Mutating a Minibinder at Its Interface with EIIAB-Man

The starting design was a 69-residue minibinder that lay against EIIAB-Man from Cardiobacteriaceae, mainly through its second and third helices. All structures and binding outcomes described here are computational predictions, not experimental measurements.

Target sequence (possibly one domain of the protein): MIHLIICGHGQIADGLLSGLKLLAGEVNACHSLNFPEGMSSESLAQSLRNIVAACQDKPILIFTDIMGGTPFRQAALIANERPDCEIISGMNLPMLIEAVMERDEAENVADFAENLVQNTRDSIARYSALLQSRIKNNPVVIDDDGI

Starting binder: PTMKERVDSLLAGADELERKDLEPSVRLTVKLAKGLVKKLARDHKEDTPTVQQQLDMYQDMVDFSFMVS

Predicted structure:
């Protein structure tokens, strides 16, 4: 089973885990780590390493918010040290839900993460674009016989 | 309706939607809703207010997907 770690700025990780549990119910092997005001990058690194150590030899997928941010950079140091660790930036609830649903079928964490990234790009959408597509698929015929 | 009836109805709706030519974001929403309903049924929860709330949330996703399909 791939272990999931949610790590982001402020309280975003706890917030995302809360939403994930609300939507999906019971979720095991899924850890949250916040990077709030006042925490040093060194403290974040140590907390992240403690969670990773608790995962033992299991594959790990780390979800982060902003690419290149402190959570991402500390996760990258860990991923460079161990082969069964991968990182995704730009996490959202659809991505986390798919991860929980699909991780039991996965054999390789890097391939799993790539599939998540590809599949969940579609989770980002603009409402009015959906309405334009609905009109296109069901075109409105305007009666223009000079009325 | 019972938990089982709601689960069966949601899965049937999701299956119908998957046969349509959907926008990619709507297709993903349907996939997620279907997976969540299956997970709820597999976890074998009692029919509690929490289960009914989860079913309501999944129903909203499916209803929206029908509306825009």
């Amino acid at each position: 089973m791939i272990h999931l770690i949610i790590c982001g700025h402020g309280q975003i990780a706890d917030g995302l885990l809360s939403g994930l549990k609300l939507l999906a119910g019971e979720v095991n092997a899924c850890h949250s780590l916040n990077f709030p005001e006042g925490m040093s990058s060194e403290s974040l690194a140590q907390s992240l390493r403690n969670i990773v150590a608790a995962c033992q030899d299991k594959p790990i997928l780390i979800f982060t918010d902003i690419m290149g941010g402190t959570p991402f950079r500390q996760a990258a140091l860990i991923a460079n040290e161990r082969p069964d660790c991968e990182i995704i930036s730009g996490m959202n609830l659809p991505m986390l839900i798919e991860a929980v649903m699909e991780r039991d079928e996965a054999e390789n964490v890097a391939d799993f993460a790539e599939n998540l990234v590809q599949n969940t790009r579609d989770s980002i959408a603009r409402y009015s674009a959906l309405l334009q597509s609905r009109i296109k698929n069901n075109p409105v015929v305007i009666d223009d016989d000079g009325i | 309706p019972t938990m089982k009836e709601r689960v069966d109805s949601l899965l049937a709706g999701a299956d119908e939607l998957e046969r349509k030519d959907l926008e990619p974001s709507v297709r993903l929403t349907v996939k997620l809703a279907k997976g969540l309903v299956k997970k709820l049924a597999r976890d074998h929860k009692e029919d509690t207010p929490t289960v009914q709330q989860q079913l309501d949330m999944y129903q909203d996703m499916v209803d929206f997907s029908f509306m825009v399909s």

On helix 2, binder L32 and L36 covered a largely hydrophobic patch formed by target A24, P94 and I97, while binder K31 paired with target E98. Binder K39, Q54 and Y58 hydrogen-bonded to the target backbone between L22 and E26, and binder M57 rested on target L22 and L23. Binder E23, V26 and F64 gathered around target L130. Every mutation below is in the binder, and each variant was built on and compared with the best design so far, called the reference.

The first variant combined S25A, G35L and Q54R. S25 had grazed target D122, A125 and L130, G35 had grazed target M101, and Q54 had bonded to the backbone of target L22. The modelling suggested that these mutations strengthened binding, and all were carried forward. L35 now lay against target M101 and E102, A25 met target S123 and made a backbone hydrogen bond to D122, and R54 kept the existing bond. Binder K31 also gained a salt bridge to target E102. Leucine plausibly filled space that glycine had left empty while steadying the helix, although its share could not be separated.

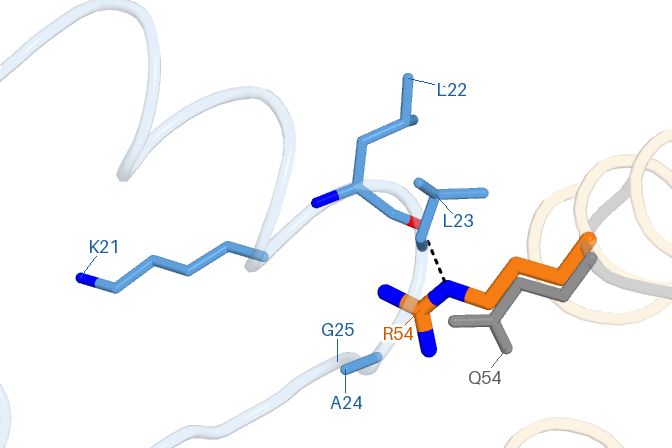
Q54R near target L22, L23 and A24, with the old side chain in gray, the new one in orange and target residues in blue. In every panel, a dashed line is a polar contact in that particular model; the text counts only contacts that most of the models share.

Next came V26A, R54I and F64Y. V26 had brushed target L130, R54 had bonded to the backbone of target L22, and F64 had rested on target Y127. The set was expected to weaken binding greatly and was dropped. No reliable bound arrangement emerged, so contacts could not explain the result. Isoleucine's side chain cannot donate a hydrogen bond, which may have contributed.

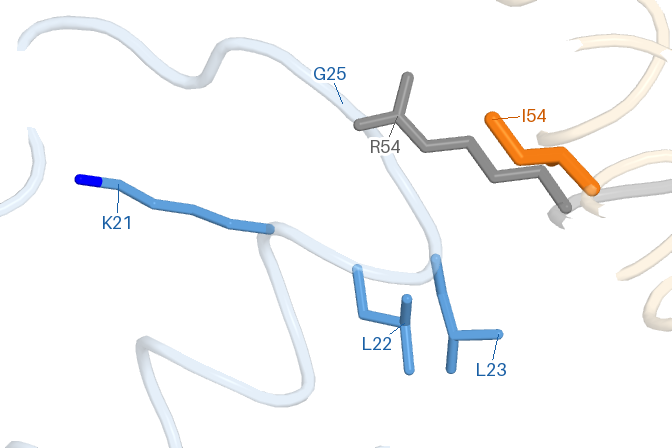
R54I beside target K21, L22, L23 and G25.

V37T and H44N changed a helix 2 residue and a loop residue, neither in lasting contact with the target. No appreciable effect on affinity was expected, and the reference stood. The replacements also stayed clear of the target, consistent with tolerance for modest substitutions away from the interface.

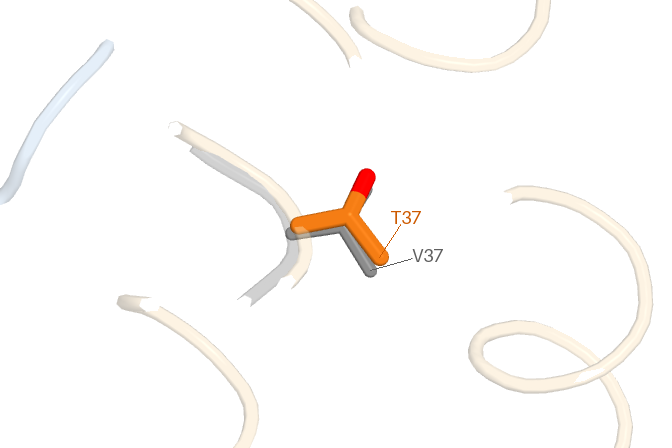
V37T, with no target residue near enough to be drawn.

The following variant carried K31R, L36M and M67Q. K31 had bridged target E98 and E102, L36 had touched target L23, A24, I97 and M101, and the backbone of M67 had bonded to target R134. Put simply, this binder was predicted to stick less tightly, and it was set aside. R31 preserved the salt bridges and Q67 the backbone bond, but M36 lost target A24. Flexible methionine may have fitted the patch less well than leucine, though the contacts changed little.

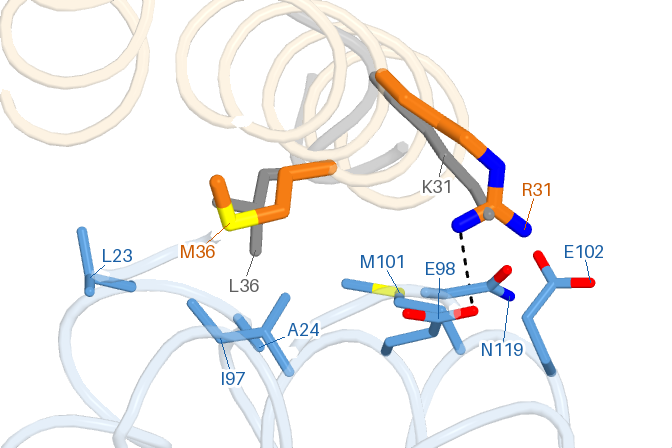
L36M and K31R among target L23, A24, I97, E98, M101 and E102.

L36F was then paired with M67Q, again replacing the leucine on the hydrophobic patch and the methionine beside target R134. Computed affinity fell far below that of the reference, which was retained. The binder could not be placed with confidence. Since M67Q had also appeared in the milder preceding loss, suspicion fell on the phenylalanine, whose rigid ring may have been too bulky for the site.

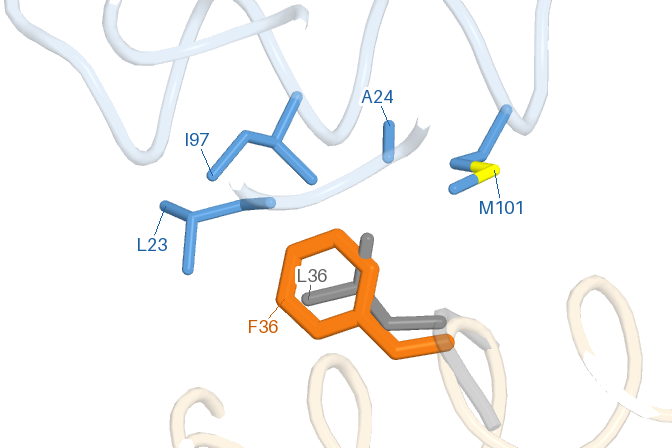
L36F facing target L23, A24, I97 and M101.

Another variant introduced A25Y, L32V and Y58I. A25 had sat against target D122 and S123, L32 against target P94, I97 and E98, and Y58 had bonded to the backbone of target L23. Compared with the reference, it gave much looser predicted binding and was discarded. Y25 reached target A125 and L130 but lost the bond to D122, the shorter V32 no longer reached target E98, and I58 had no persistent contact. Losses at several separate sites probably outweighed the added aromatic surface.

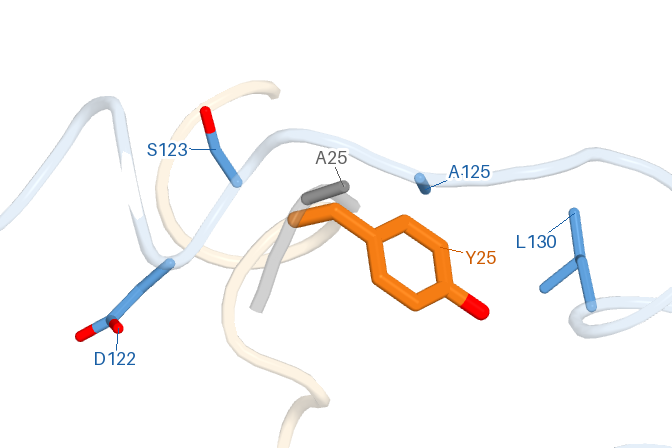
A25Y beside target D122, S123, A125 and L130.

L28S, L35K and M67R replaced residues that had met target S123, target M101 and E102, and target R134, respectively. The likely consequence, according to the model, was weaker binding, so none was kept. S28 still touched target S123, K35 formed a salt bridge with target E102, and R67 reached D145 and I147 in the target's tail. However, binder K31 lost its bridges to target E98 and E102. A second lysine one helical turn away may have competed with it for the same acidic patch.

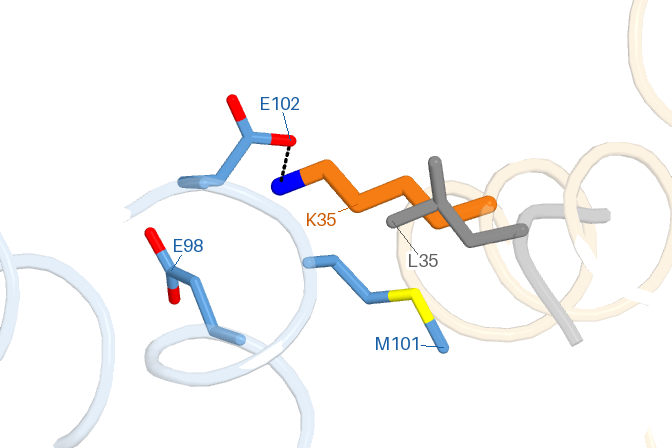
L35K near target E98, M101 and E102.

K31Y, L32W and L35E together altered the helix 2 face that had covered target P94, I97, E98, M101 and E102. They were expected to weaken binding, and the reference remained. Y31 made no salt bridges, W32 exchanged target P94 for M101 and E102, and E35 only skimmed target M101. Removing a positive charge and adding a negative one probably suited the target's glutamates poorly.

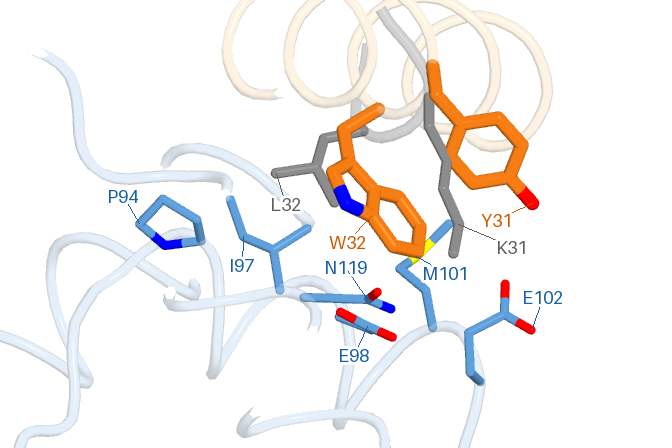
L32W and K31Y opposite target P94, I97, E98, M101 and E102.

K31N and M67W replaced the lysine paired with those glutamates and the methionine bonded to target R134. The predicted effect on affinity was detrimental, and the pair was rejected. N31 lost steady contact, whereas W67 kept the backbone bond and leaned on target L131 and R134. Binder F64 also left target Y127. The added surface apparently did not repay these losses, and short, neutral asparagine could not supply lysine's charge pairing.

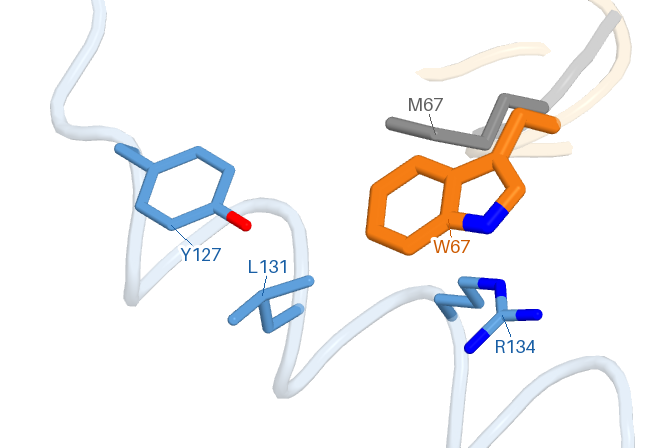
M67W near target Y127, L131 and R134.

L35A, L36A and F64M came next. The leucines had together covered target L23, A24, I97, M101 and E102, and F64 had touched target Y127. In plain terms, the modelled binder held on far less tightly, and the reference was unchanged. A35 retained only target M101, A36 scarcely reached the surface, and M64 made no stable contact. The likely cause was a loss of buried hydrophobic surface.

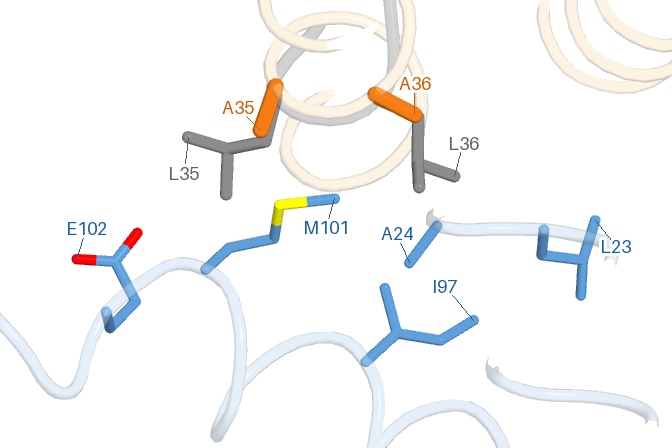
L36A and L35A opposite target L23, A24, I97, M101 and E102.

E18Q, E23H and D43E lay toward the periphery. E18, on helix 1, had no steady contact, the loop residue E23 had touched target L130 and hydrogen-bonded to S133, and D43 had grazed target A24. Calculated affinity improved, and this variant became the reference. Q18 remained out of contact, H23 kept target L130 but lost S133, and E43 lightly touched target A24 and E26. These contacts did not explain the gain. Shedding negative charge may have helped against an acidic target surface.

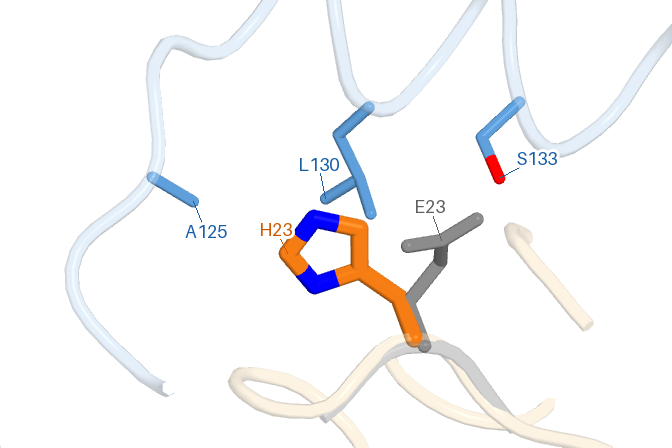
E23H beside target A125, L130 and S133.

The next variant contained H23F, K39F and V68L. H23 and V68 had both rested on target L130, while K39 had touched target M101 and bonded to the backbone of target A24 and E26. Relative to the reference, it produced far looser computed binding and was not retained. F23 and L68 still met target L130, but F39 kept only target M101, and binder F64 lost target Y127. The missing hydrogen bonds were a plausible cause, since a phenyl ring cannot replace lysine's amino group as a donor.

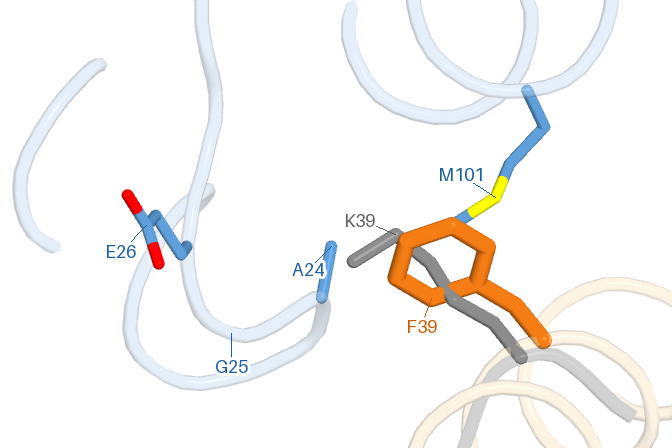
K39F near target A24, G25, E26 and M101.

L32F and L35V exchanged the leucine over target P94, I97 and E98 and the leucine on target M101 for other hydrophobic residues. The prediction was that they weakened binding sharply, so both leucines stayed. The replacements touched the same target residues, but binder K31 lost its bridge to target E98. The larger ring may have disturbed that neighboring pair, and valine favors a helix less than leucine does.

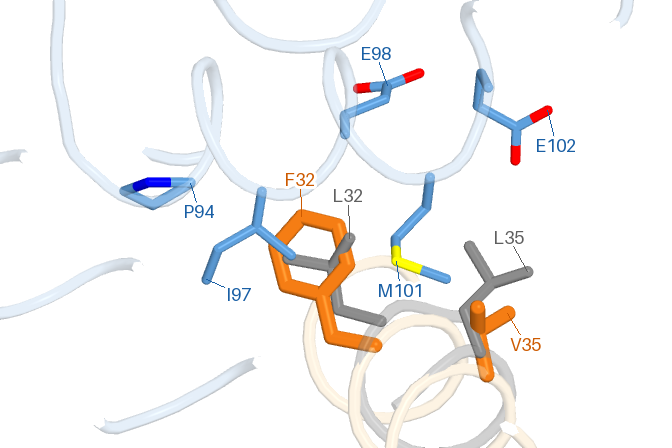
L32F and L35V against target P94, I97, E98, M101 and E102.

Q52R and Q53L changed adjacent helix 3 glutamines, neither of which had touched the target consistently. They were expected to improve binding, and both entered the reference. R52 made no lasting contact and L53 just reached target L22. A small extension of the hydrophobic surface or a more favorable net charge may have contributed, but so slight a contact offered little explanation.

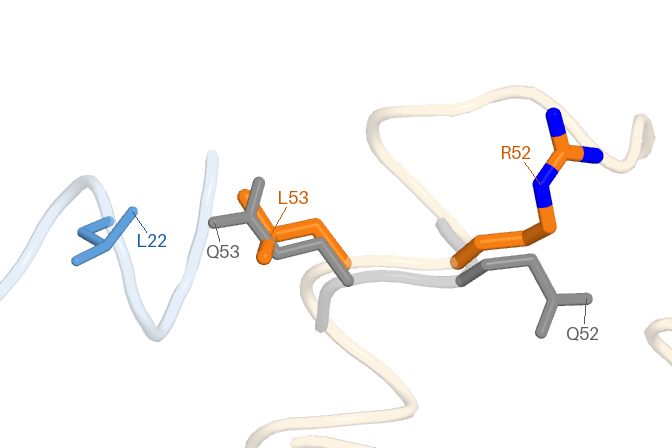
Q53L and Q52R near target L22.

L35F and K39P replaced the leucine on target M101 and E102 and the lysine bonded to the backbone of target A24 and E26. The computed effect on affinity was strongly detrimental, and neither was adopted. F35 kept only target M101, P39 had no regular contact, and binder L36 lost target M101. Proline removed the hydrogen-bonding side chain and probably distorted helix 2 as well.

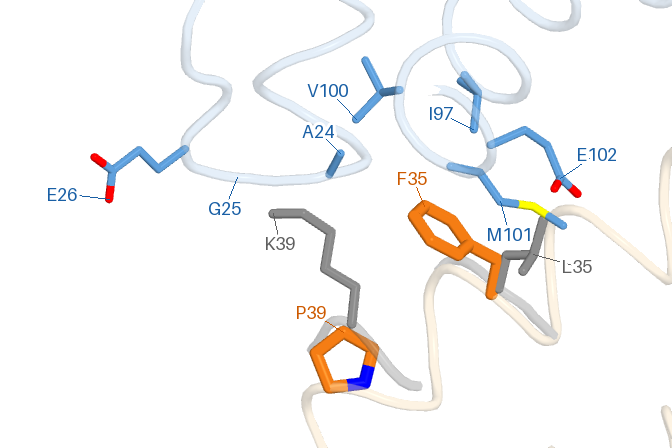
L35F and K39P near target A24, E26, M101 and E102.

L32F reappeared alongside R54V and M67R. L32 had covered target P94, I97 and E98, R54 by now had bonded to the backbone of target A24, and M67 had only brushed target R134. Simply stated, the predicted grip was much weaker, and the reference was kept. R67 made a backbone bond to target R134, but V54 lost its hydrogen bond and merely skimmed target L22 and L23. F32 kept leucine's partners, yet binder K31 again lost target E98, strengthening the inference that the ring interfered with that salt bridge.

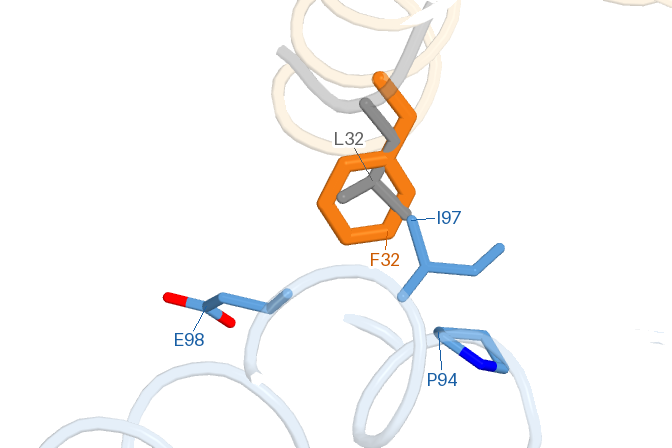
L32F against target P94, I97 and E98.

The best design overall carried E18Q, E23H, S25A, G35L, D43E, Q52R, Q53L and Q54R. It had a confidently modelled interface and was predicted to bind far better than the start.

Final binder: PTMKERVDSLLAGADELQRKDLHPAVRLTVKLAKLLVKKLAREHKEDTPTVRLRLDMYQDMVDFSFMVS

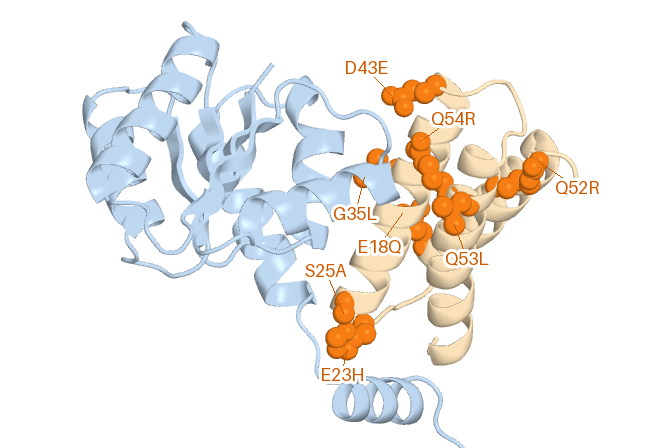
The final complex, with the target in pale blue, the binder in pale orange and side chains that differ from the start as orange spheres.

Because mutations always came in groups, preferences at single positions remained inferences. The predictions favored leucines at binder positions 32, 35 and 36, covering target A24, P94, I97 and M101, with lysine at 31 pairing with target E98 and E102. They favored hydrogen-bond donors at binder 39, 54 and 58 (lysine, arginine and tyrosine) facing the target backbone from L22 to E26. In the best design, binder M57 also covered target L22 and L23, a small A25 sat against target S123, and binder H23, V26, F64 and V68 surrounded target L130. The predictions argued against shrinking the central leucines or making them aromatic, placing a charge at 35, neutralizing 31, removing the donors, or putting proline in helix 2. New contacts at binder 67 never rescued a variant that had lost these central interactions.